Designing a minibinder for ribosomal protein bS20

Our target was the small ribosomal subunit protein bS20 from Acidobacteriota.

The target sequence: MANHKSAAKKAKQDIARRARNRAGKSRLRTELKKIRKLIQEGSSEAVTKLPAMYSLIDRSAKKGFIHQNAADRLKARLASHMPAAQ

The starting minibinder: SEEELLRAARRAVRRIIEAARIEDNDEAARRIRELVEEFKRRYPVFKVIPGVNVRGGVLEVIIAFMRRGLKYGAVEILKRGGNIEIIRATQ

This is the structural model for those sequences.
Amino acid sequence: MANHKSAAKKAKQDIARRARNRAGKSRLRTELKKIRKLIQEGSSEAVTKLPAMYSLIDRSAKKGFIHQNAADRLKARLASHMPAAQ
Amino acid sequence: SEEELLRAARRAVRRIIEAARIEDNDEAARRIRELVEEFKRRYPVFKVIPGVNVRGGVLEVIIAFMRRGLKYGAVEILKRGGNIEIIRATQ
């Protein structure tokens, strides 16, 4: 009886949550594209930006935008493409 | 010295590869995690980026030894059943 009102509230909450998750994933994807481009270009800026990128990946996993396993793989793969120590 | 740090990272990569050969994947993963923690204690200047996962008979290892944004060593292993594929290894 009152469940139709509760179901409508839950549906609105689900829509908002999906929108936040989509926005969070989109921002992560954008920032990943930027640092990957810097790496491809051999730019030293990639080295400078790496700690901030790790923080974004970690926060994205904490917020549930991506799974923790995906966050771990992203960080390790970014690191593996960084310039080698000489 | 930089040469010492490079050698340490390369040795850690070799030890991880050897540990991946342990037949039981959960035991291999435990041993690899021990090696990483031992390395972190001995060489705290490194940031070690972890990536040890066991799922459904597959062991996936993706580990990098980083300092100041530079890669001193990295290893990527995919082990399915008894088959070990070393996708990347600094040696």
């Amino acid at each position: 009886m009152a469940n139709h009102k509760s179901a409508a509230k839950k549906a609105k909450q689900d829509i908002a949550r999906r929108a936040r998750n989509r926005a969070g994933k989109s921002r992560l994807r954008t920032e990943l594209k930027k640092i990957r481009k810097l790496i491809q270009e051999g730019s030293s800026e990639a080295v400078t930006k790496l700690p901030a990128m790790y923080s974004l990946i970690d926060r994205s996993a904490k917020k549930g935008f991506i799974h923790q396993n995906a966050a771990d793989r992203l960080k390790a793969r970014l690191a593996s493409h960084m310039p080698a120590a000489q | 010295s930089e040469e010492e740090l490079l050698r340490a990272a390369r040795r850690a990569v070799r030890r991880i590869i050897e540990a991946a050969r342990i037949e039981d994947n959960d035991e291999a993963a435990r041993r690899i995690r021990e090696l990483v923690e031992e390395f972190k204690r001995r060489y705290p200047v490194f940031k070690v980026i972890p990536g040890v996962n066991v799922r459904g008979g597959v062991l996936e290892v993706i580990i990098a030894f980083m300092r100041r944004g530079l890669k001193y060593g990295a290893v990527e292993i995919l082990k399915r059943g008894g088959n070990i594929e070393i996708i990347r290894a600094t040696q």

All structures and outcomes here are a model's predictions, plausible but unconfirmed by measurement.

The first mutant carried I86V in the binder. Taken on its own, this swap appeared neutral for predicted binding. Position 86 sat on the fourth strand, where neither isoleucine nor the smaller valine kept up any contact with the target, so the interface probably had little to gain or lose. The starting design remained the incumbent, by which I mean the best design so far and the parent of the next mutant.

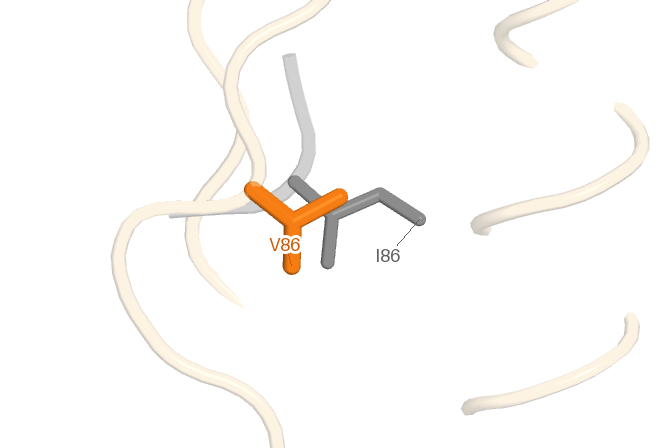
I86V, with no target residue near enough to draw; close-ups show the old side chain in gray, the new one in orange and target residues in blue. These views use one predicted model apiece and draw its polar contacts as dashes; the discussion ignores those that don't recur across predictions.

Next came L70V, which was predicted to bind worse than the incumbent. On the binder's third strand, L70 had rested against P83 and A85 in the target's tail. With valine, the model could not place the binder reliably. Valine is shorter and branches closer to the backbone, so it may have lacked the reach to cover those residues. Leucine stayed.

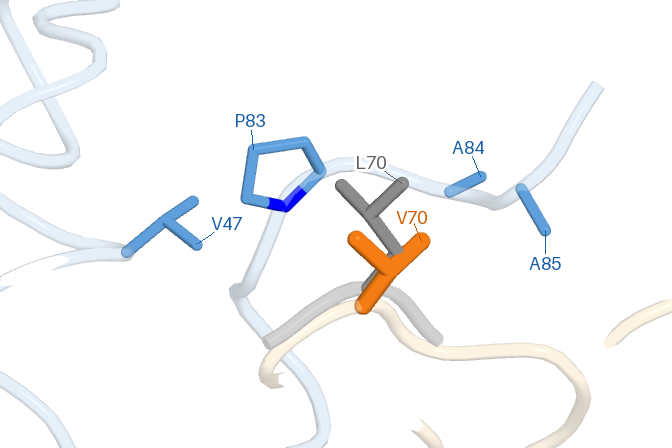
L70V with target residues V47, P83, A84 and A85.

When N53D was assessed, the binder outperformed the incumbent in the model. N53, on the first strand, had only grazed the target's N69, whereas aspartate settled against it and formed a hydrogen bond. A carboxylate is a strong hydrogen-bond acceptor, which plausibly explains how a side chain of nearly the same size could do more. N53D was carried forward.

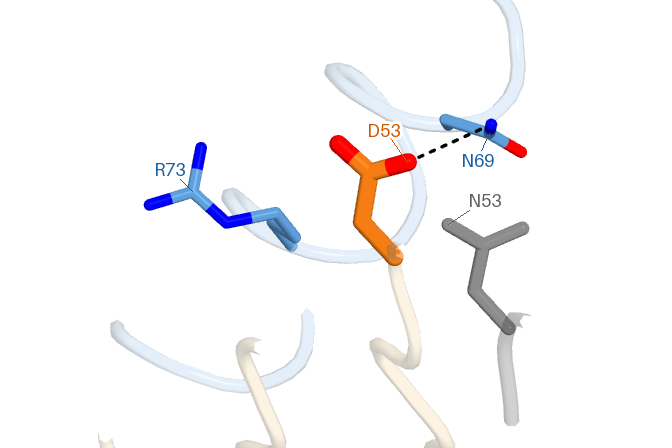
N53D with target residues N69 and R73.

Per the model, binding after A74R moved sharply downward from the incumbent's level. A74, on the binder's third strand, had its methyl group against the target's S80, and the arginine mutant had no dependable docked position. I would infer that strand and helix lay too close there to admit a long side chain. The swap was dropped.

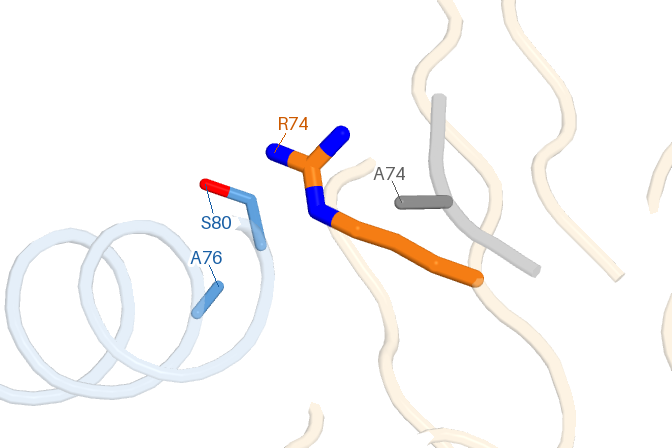
A74R with target residues A76 and S80.

What happened with I49L was that predicted binding went up. On the first strand, leucine touched the same target residues as isoleucine had: Y54, K75 and A76. Elsewhere, the binder's R88 switched its hydrogen bond from the target's S80 to H81. These contacts don't clearly explain the gain, though moving the branch point along the side chain may have improved the fit. The incumbent became I49L/N53D.

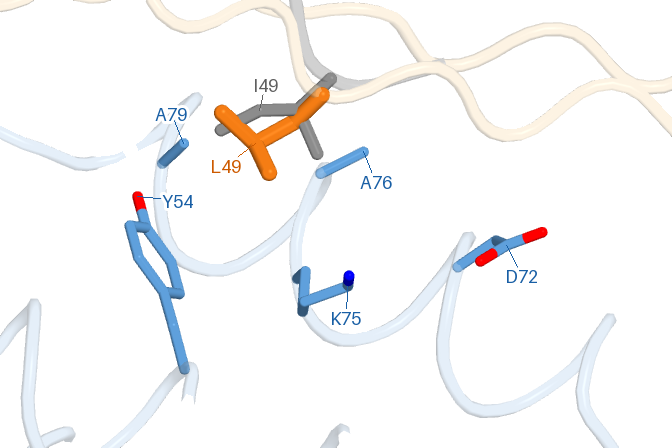
I49L with target residues Y54, D72, K75, A76 and A79.

A74R was then tried on this incumbent, and the model said it greatly weakened the interface. Alanine had again been lying against the target's S80, and again arginine left the binder without a trustworthy placement. Besides the likely crowding, a positive charge may have been unwelcome near the target's R77. Alanine was retained.

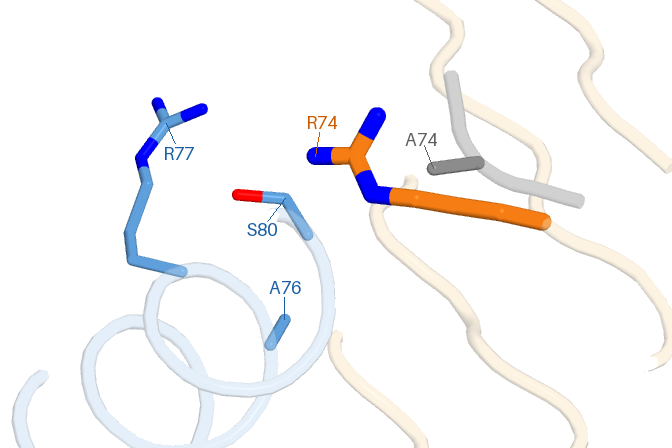
A74R with target residues A76, R77 and S80.

Taken on its own, K71P appeared to disfavor predicted binding. K71, on the third strand, had leaned on the target's S80 and A84 and donated a hydrogen bond to the backbone of S80. Its own backbone had paired with that of the target's P83 and A85. Proline instead met the target's L50 and A79, because the whole binder shifted.

In that new arrangement, the binder's A64, M66 and A74 picked up the target's A76, Y54 and A79, respectively. Meanwhile the binder's K47 and L49 left Y54, and its D53 lost the bond to the target's N69. Proline has no backbone NH to donate and fits poorly within a strand, so it probably undid the pairing with the tail. The incumbent stood.

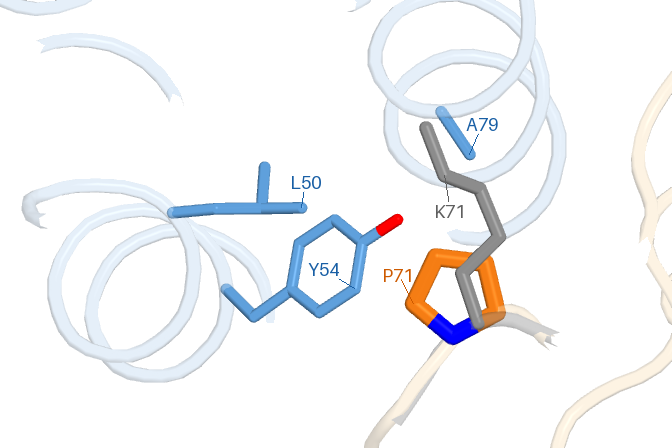
K71P, with the old binder laid onto the new pose, beside target residues L50, Y54 and A79.

Versus the incumbent, Y72M was expected to bind worse. The tyrosine, also on the third strand, had lain against the target's A85, which methionine hardly reached. The hydrogen bond from the binder's R88 to the target's H81 disappeared too. A broad, rigid ring likely gave the tail a better resting surface than a flexible chain could. Y72 was kept.

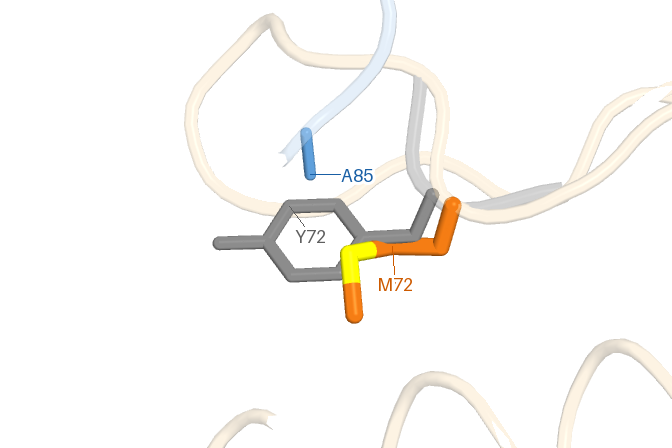
Y72M with target residue A85.

On assessment, L6Y underperformed the incumbent in the model. L6, on the binder's first helix, had just brushed the target's A85 and Q86. Tyrosine pressed against both and hydrogen-bonded to their backbone, so the contacts alone don't account for the result. Perhaps accommodating the larger ring at the flexible end of the target cost more than the new interactions returned. The swap was left behind.

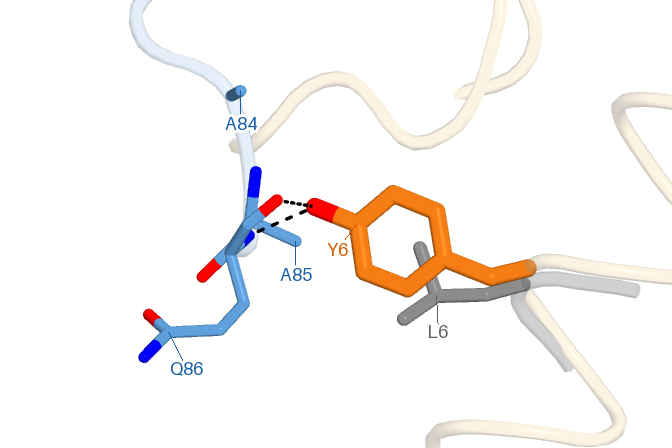
L6Y with target residues A84, A85 and Q86.

After G51Y, modelled binding moved upward relative to the incumbent. With no side chain, this first-strand glycine had made only glancing contact with the target's D72, R73 and A76. Tyrosine reached across to lie against the target's N69, D72 and R73, suggesting that it filled an empty space beside the helix. Even charged residues offer carbon atoms for a ring to rest on.

The gain came with some rearrangement. The binder's L49 came away from the target's K75 and A76, and its D53 no longer hydrogen-bonded to the target's N69. So a contact that arrived with one improvement did not have to survive the next. The incumbent was now I49L/G51Y/N53D.

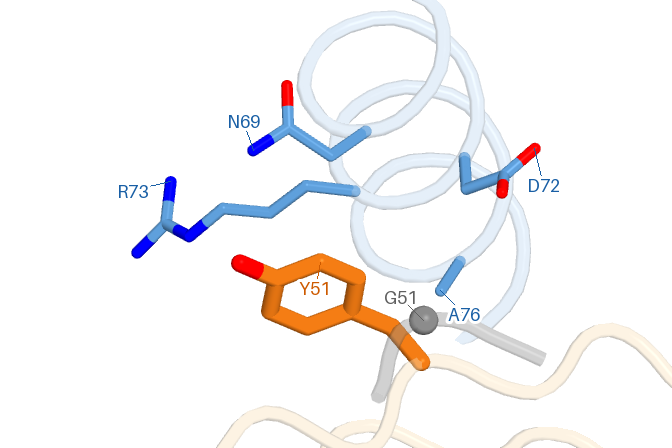
G51Y with target residues N69, D72, R73 and A76.

What happened to predicted binding with Y51F? It stayed put. Phenylalanine lacks tyrosine's hydroxyl, yet it covered the same target residues, N69, D72 and R73. That comparison points to the ring as the useful part of the side chain. The incumbent kept its tyrosine.

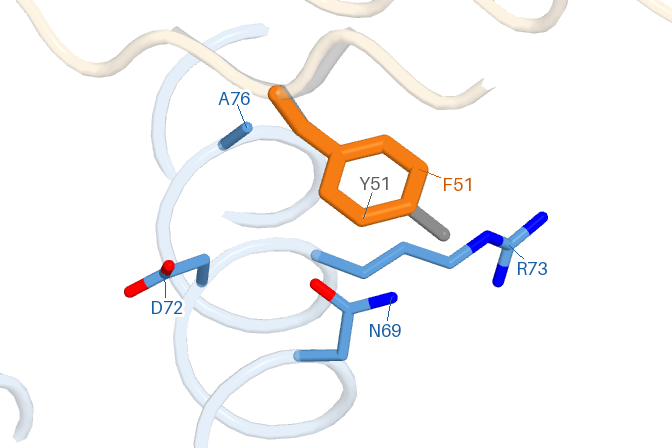
Y51F with target residues N69, D72, R73 and A76.

The model said K71M weakened the interface severely. In this incumbent, the lysine side chain hydrogen-bonded to the target's backbone at both S80 and M82. Methionine preserved the backbone pairing with the target's P83 and A85 and the contact with A84, but gave up the side-chain bonds and the packing against S80. The binder's K47 also lost touch with the target's Y54, as did its R88 with S80. One reading is that a nonpolar side chain was a poor neighbor for the backbone carbonyls where the target's helix ended. Lysine remained.

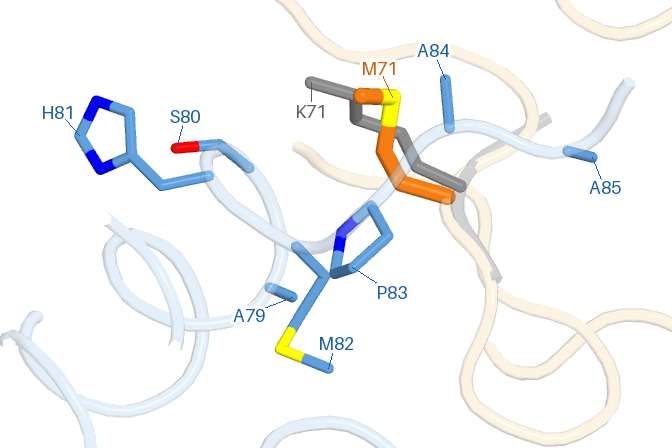
K71M with target residues A79 through A85.

Taken alone, E76H appeared to make no real difference to predicted binding. E76, on the binder's third strand, had formed a salt bridge with the target's R77, while histidine merely skimmed the target's R73. The bridge apparently contributed little on balance, as often happens when water competes for charged groups. The incumbent was unchanged.

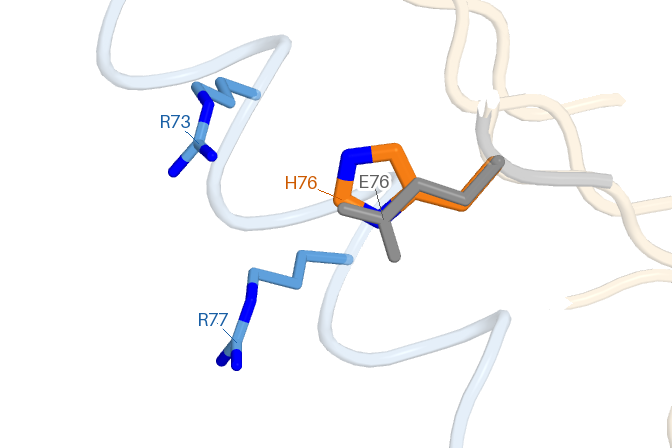
E76H with target residues R73 and R77.

Against the incumbent, E76Q was predicted to bind about equally well. Glutamine keeps roughly the shape of glutamate without its charge, and the salt bridge to the target's R77 dwindled to a faint touch. This was a cleaner sign that the negative charge was dispensable. With no gain from the swap, E76 stayed.

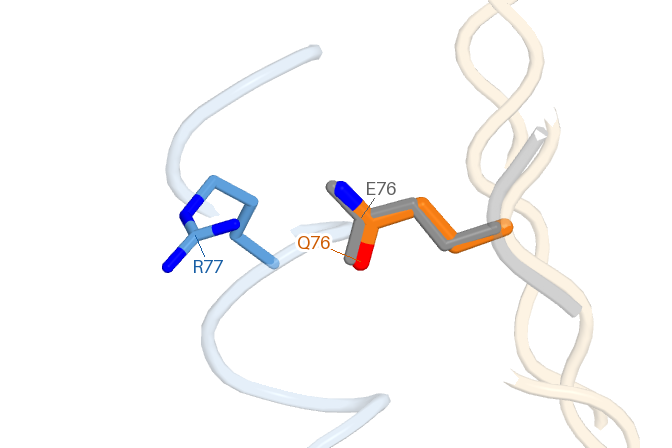
E76Q with target residue R77.

When R88N was assessed, the modelled binder performed like the incumbent. R88, on the fourth strand, had lain against the target's S80 and H81 and hydrogen-bonded to H81, but it also held a positive charge near the target's R77. Asparagine had only a marginal contact with S80. Relief from repulsion may have offset the lost contacts, or those contacts may never have been worth much. The swap was not adopted.

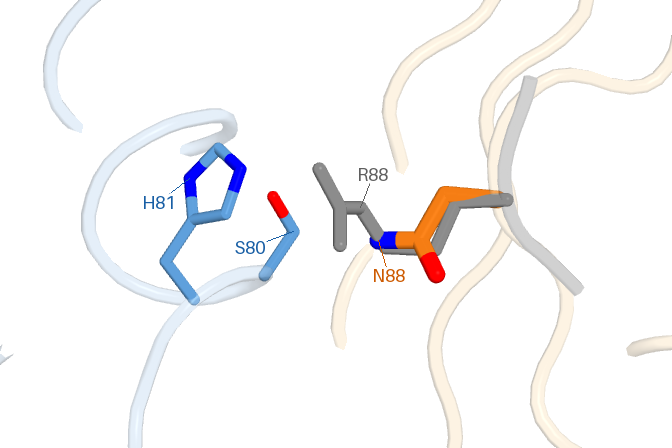
R88N with target residues S80 and H81.

Per the model, binding after K71L fell far below the incumbent's. Lysine had bonded to the backbone of the target's S80 and M82 and paired with its tail, whereas the leucine complex was too uncertain for its contacts to be read. As with methionine, I suspect that a hydrocarbon-rich side chain did not suit this polar spot. The mutant was set aside.

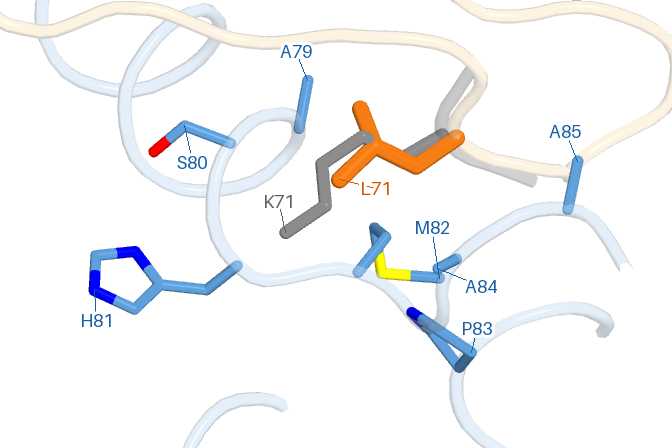
K71L, laid onto the earlier design's pose, with target residues A79 through A85.

With K71Q, predicted binding stayed about where it was. Glutamine retained the backbone pairing with the target's P83 and A85 and the contact with A84, without lysine's side-chain bonds to S80 and M82. Elsewhere, the binder's L49 traded the target's A79 for K75, and the target's S80 gained a contact with the binder's A64 while losing one with R88.

Notice that glutamine's own contacts matched those of methionine, which fared far worse, so those contacts cannot explain the difference. Lysine's charge and side-chain bonds were apparently not essential. The likelier requirement was polarity, since lysine and glutamine were tolerated while proline, methionine and leucine all lost ground. The incumbent kept K71.

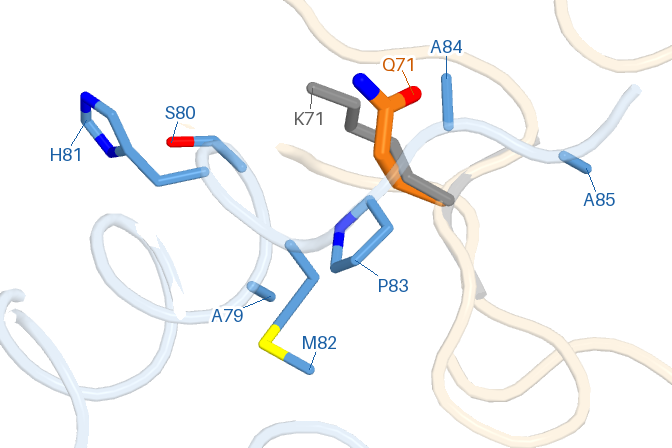
K71Q with target residues A79 through A85.

That left I49L/G51Y/N53D as the best design overall. It was predicted to bind far better than the start, and the model was confident of its interface. All of its retained swaps lay on the first strand.

The final sequence: SEEELLRAARRAVRRIIEAARIEDNDEAARRIRELVEEFKRRYPVFKVLPYVDVRGGVLEVIIAFMRRGLKYGAVEILKRGGNIEIIRATQ

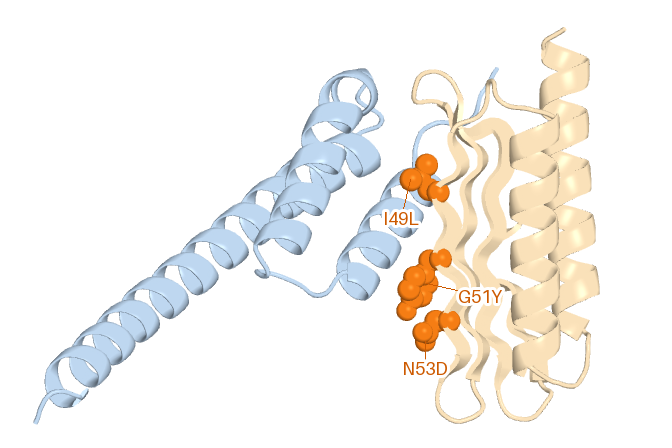
The whole final complex, with the target in pale blue, the binder in pale orange and the side chains of I49L/G51Y/N53D as orange spheres.

So what did this target want from a binder? The predictions favored strands laid along its last helix and the tail beyond. On the first strand, they favored leucine at 49, against the target's Y54 and A79, and an aromatic ring at 51, either tyrosine or phenylalanine, against the target's N69, D72 and R73. Aspartate at 53 helped when it was introduced, although its value was not retested after its hydrogen bond disappeared.

In the middle of the modelled interface, the binder's I62, A64 and M66 provided a nonpolar surface for the target's A76, A79 and M82. The binder's E60 paired with the target's R73, and its K47 rested on the target's Y54. None of those positions was varied, so their preferences remain open.

On the third strand, the predictions favored leucine at 70 and tyrosine at 72 to support the tail, and a small alanine at 74 opposite the target's S80. At 71 they favored a polar residue, lysine or glutamine, with its backbone free to pair with the target's P83 and A85. Binder positions 76, 86 and 88 tolerated the swaps tried. What the predictions counseled against was proline or a greasy side chain at 71, arginine at 74, valine at 70, methionine at 72 and tyrosine at 6, even though that last swap added contacts.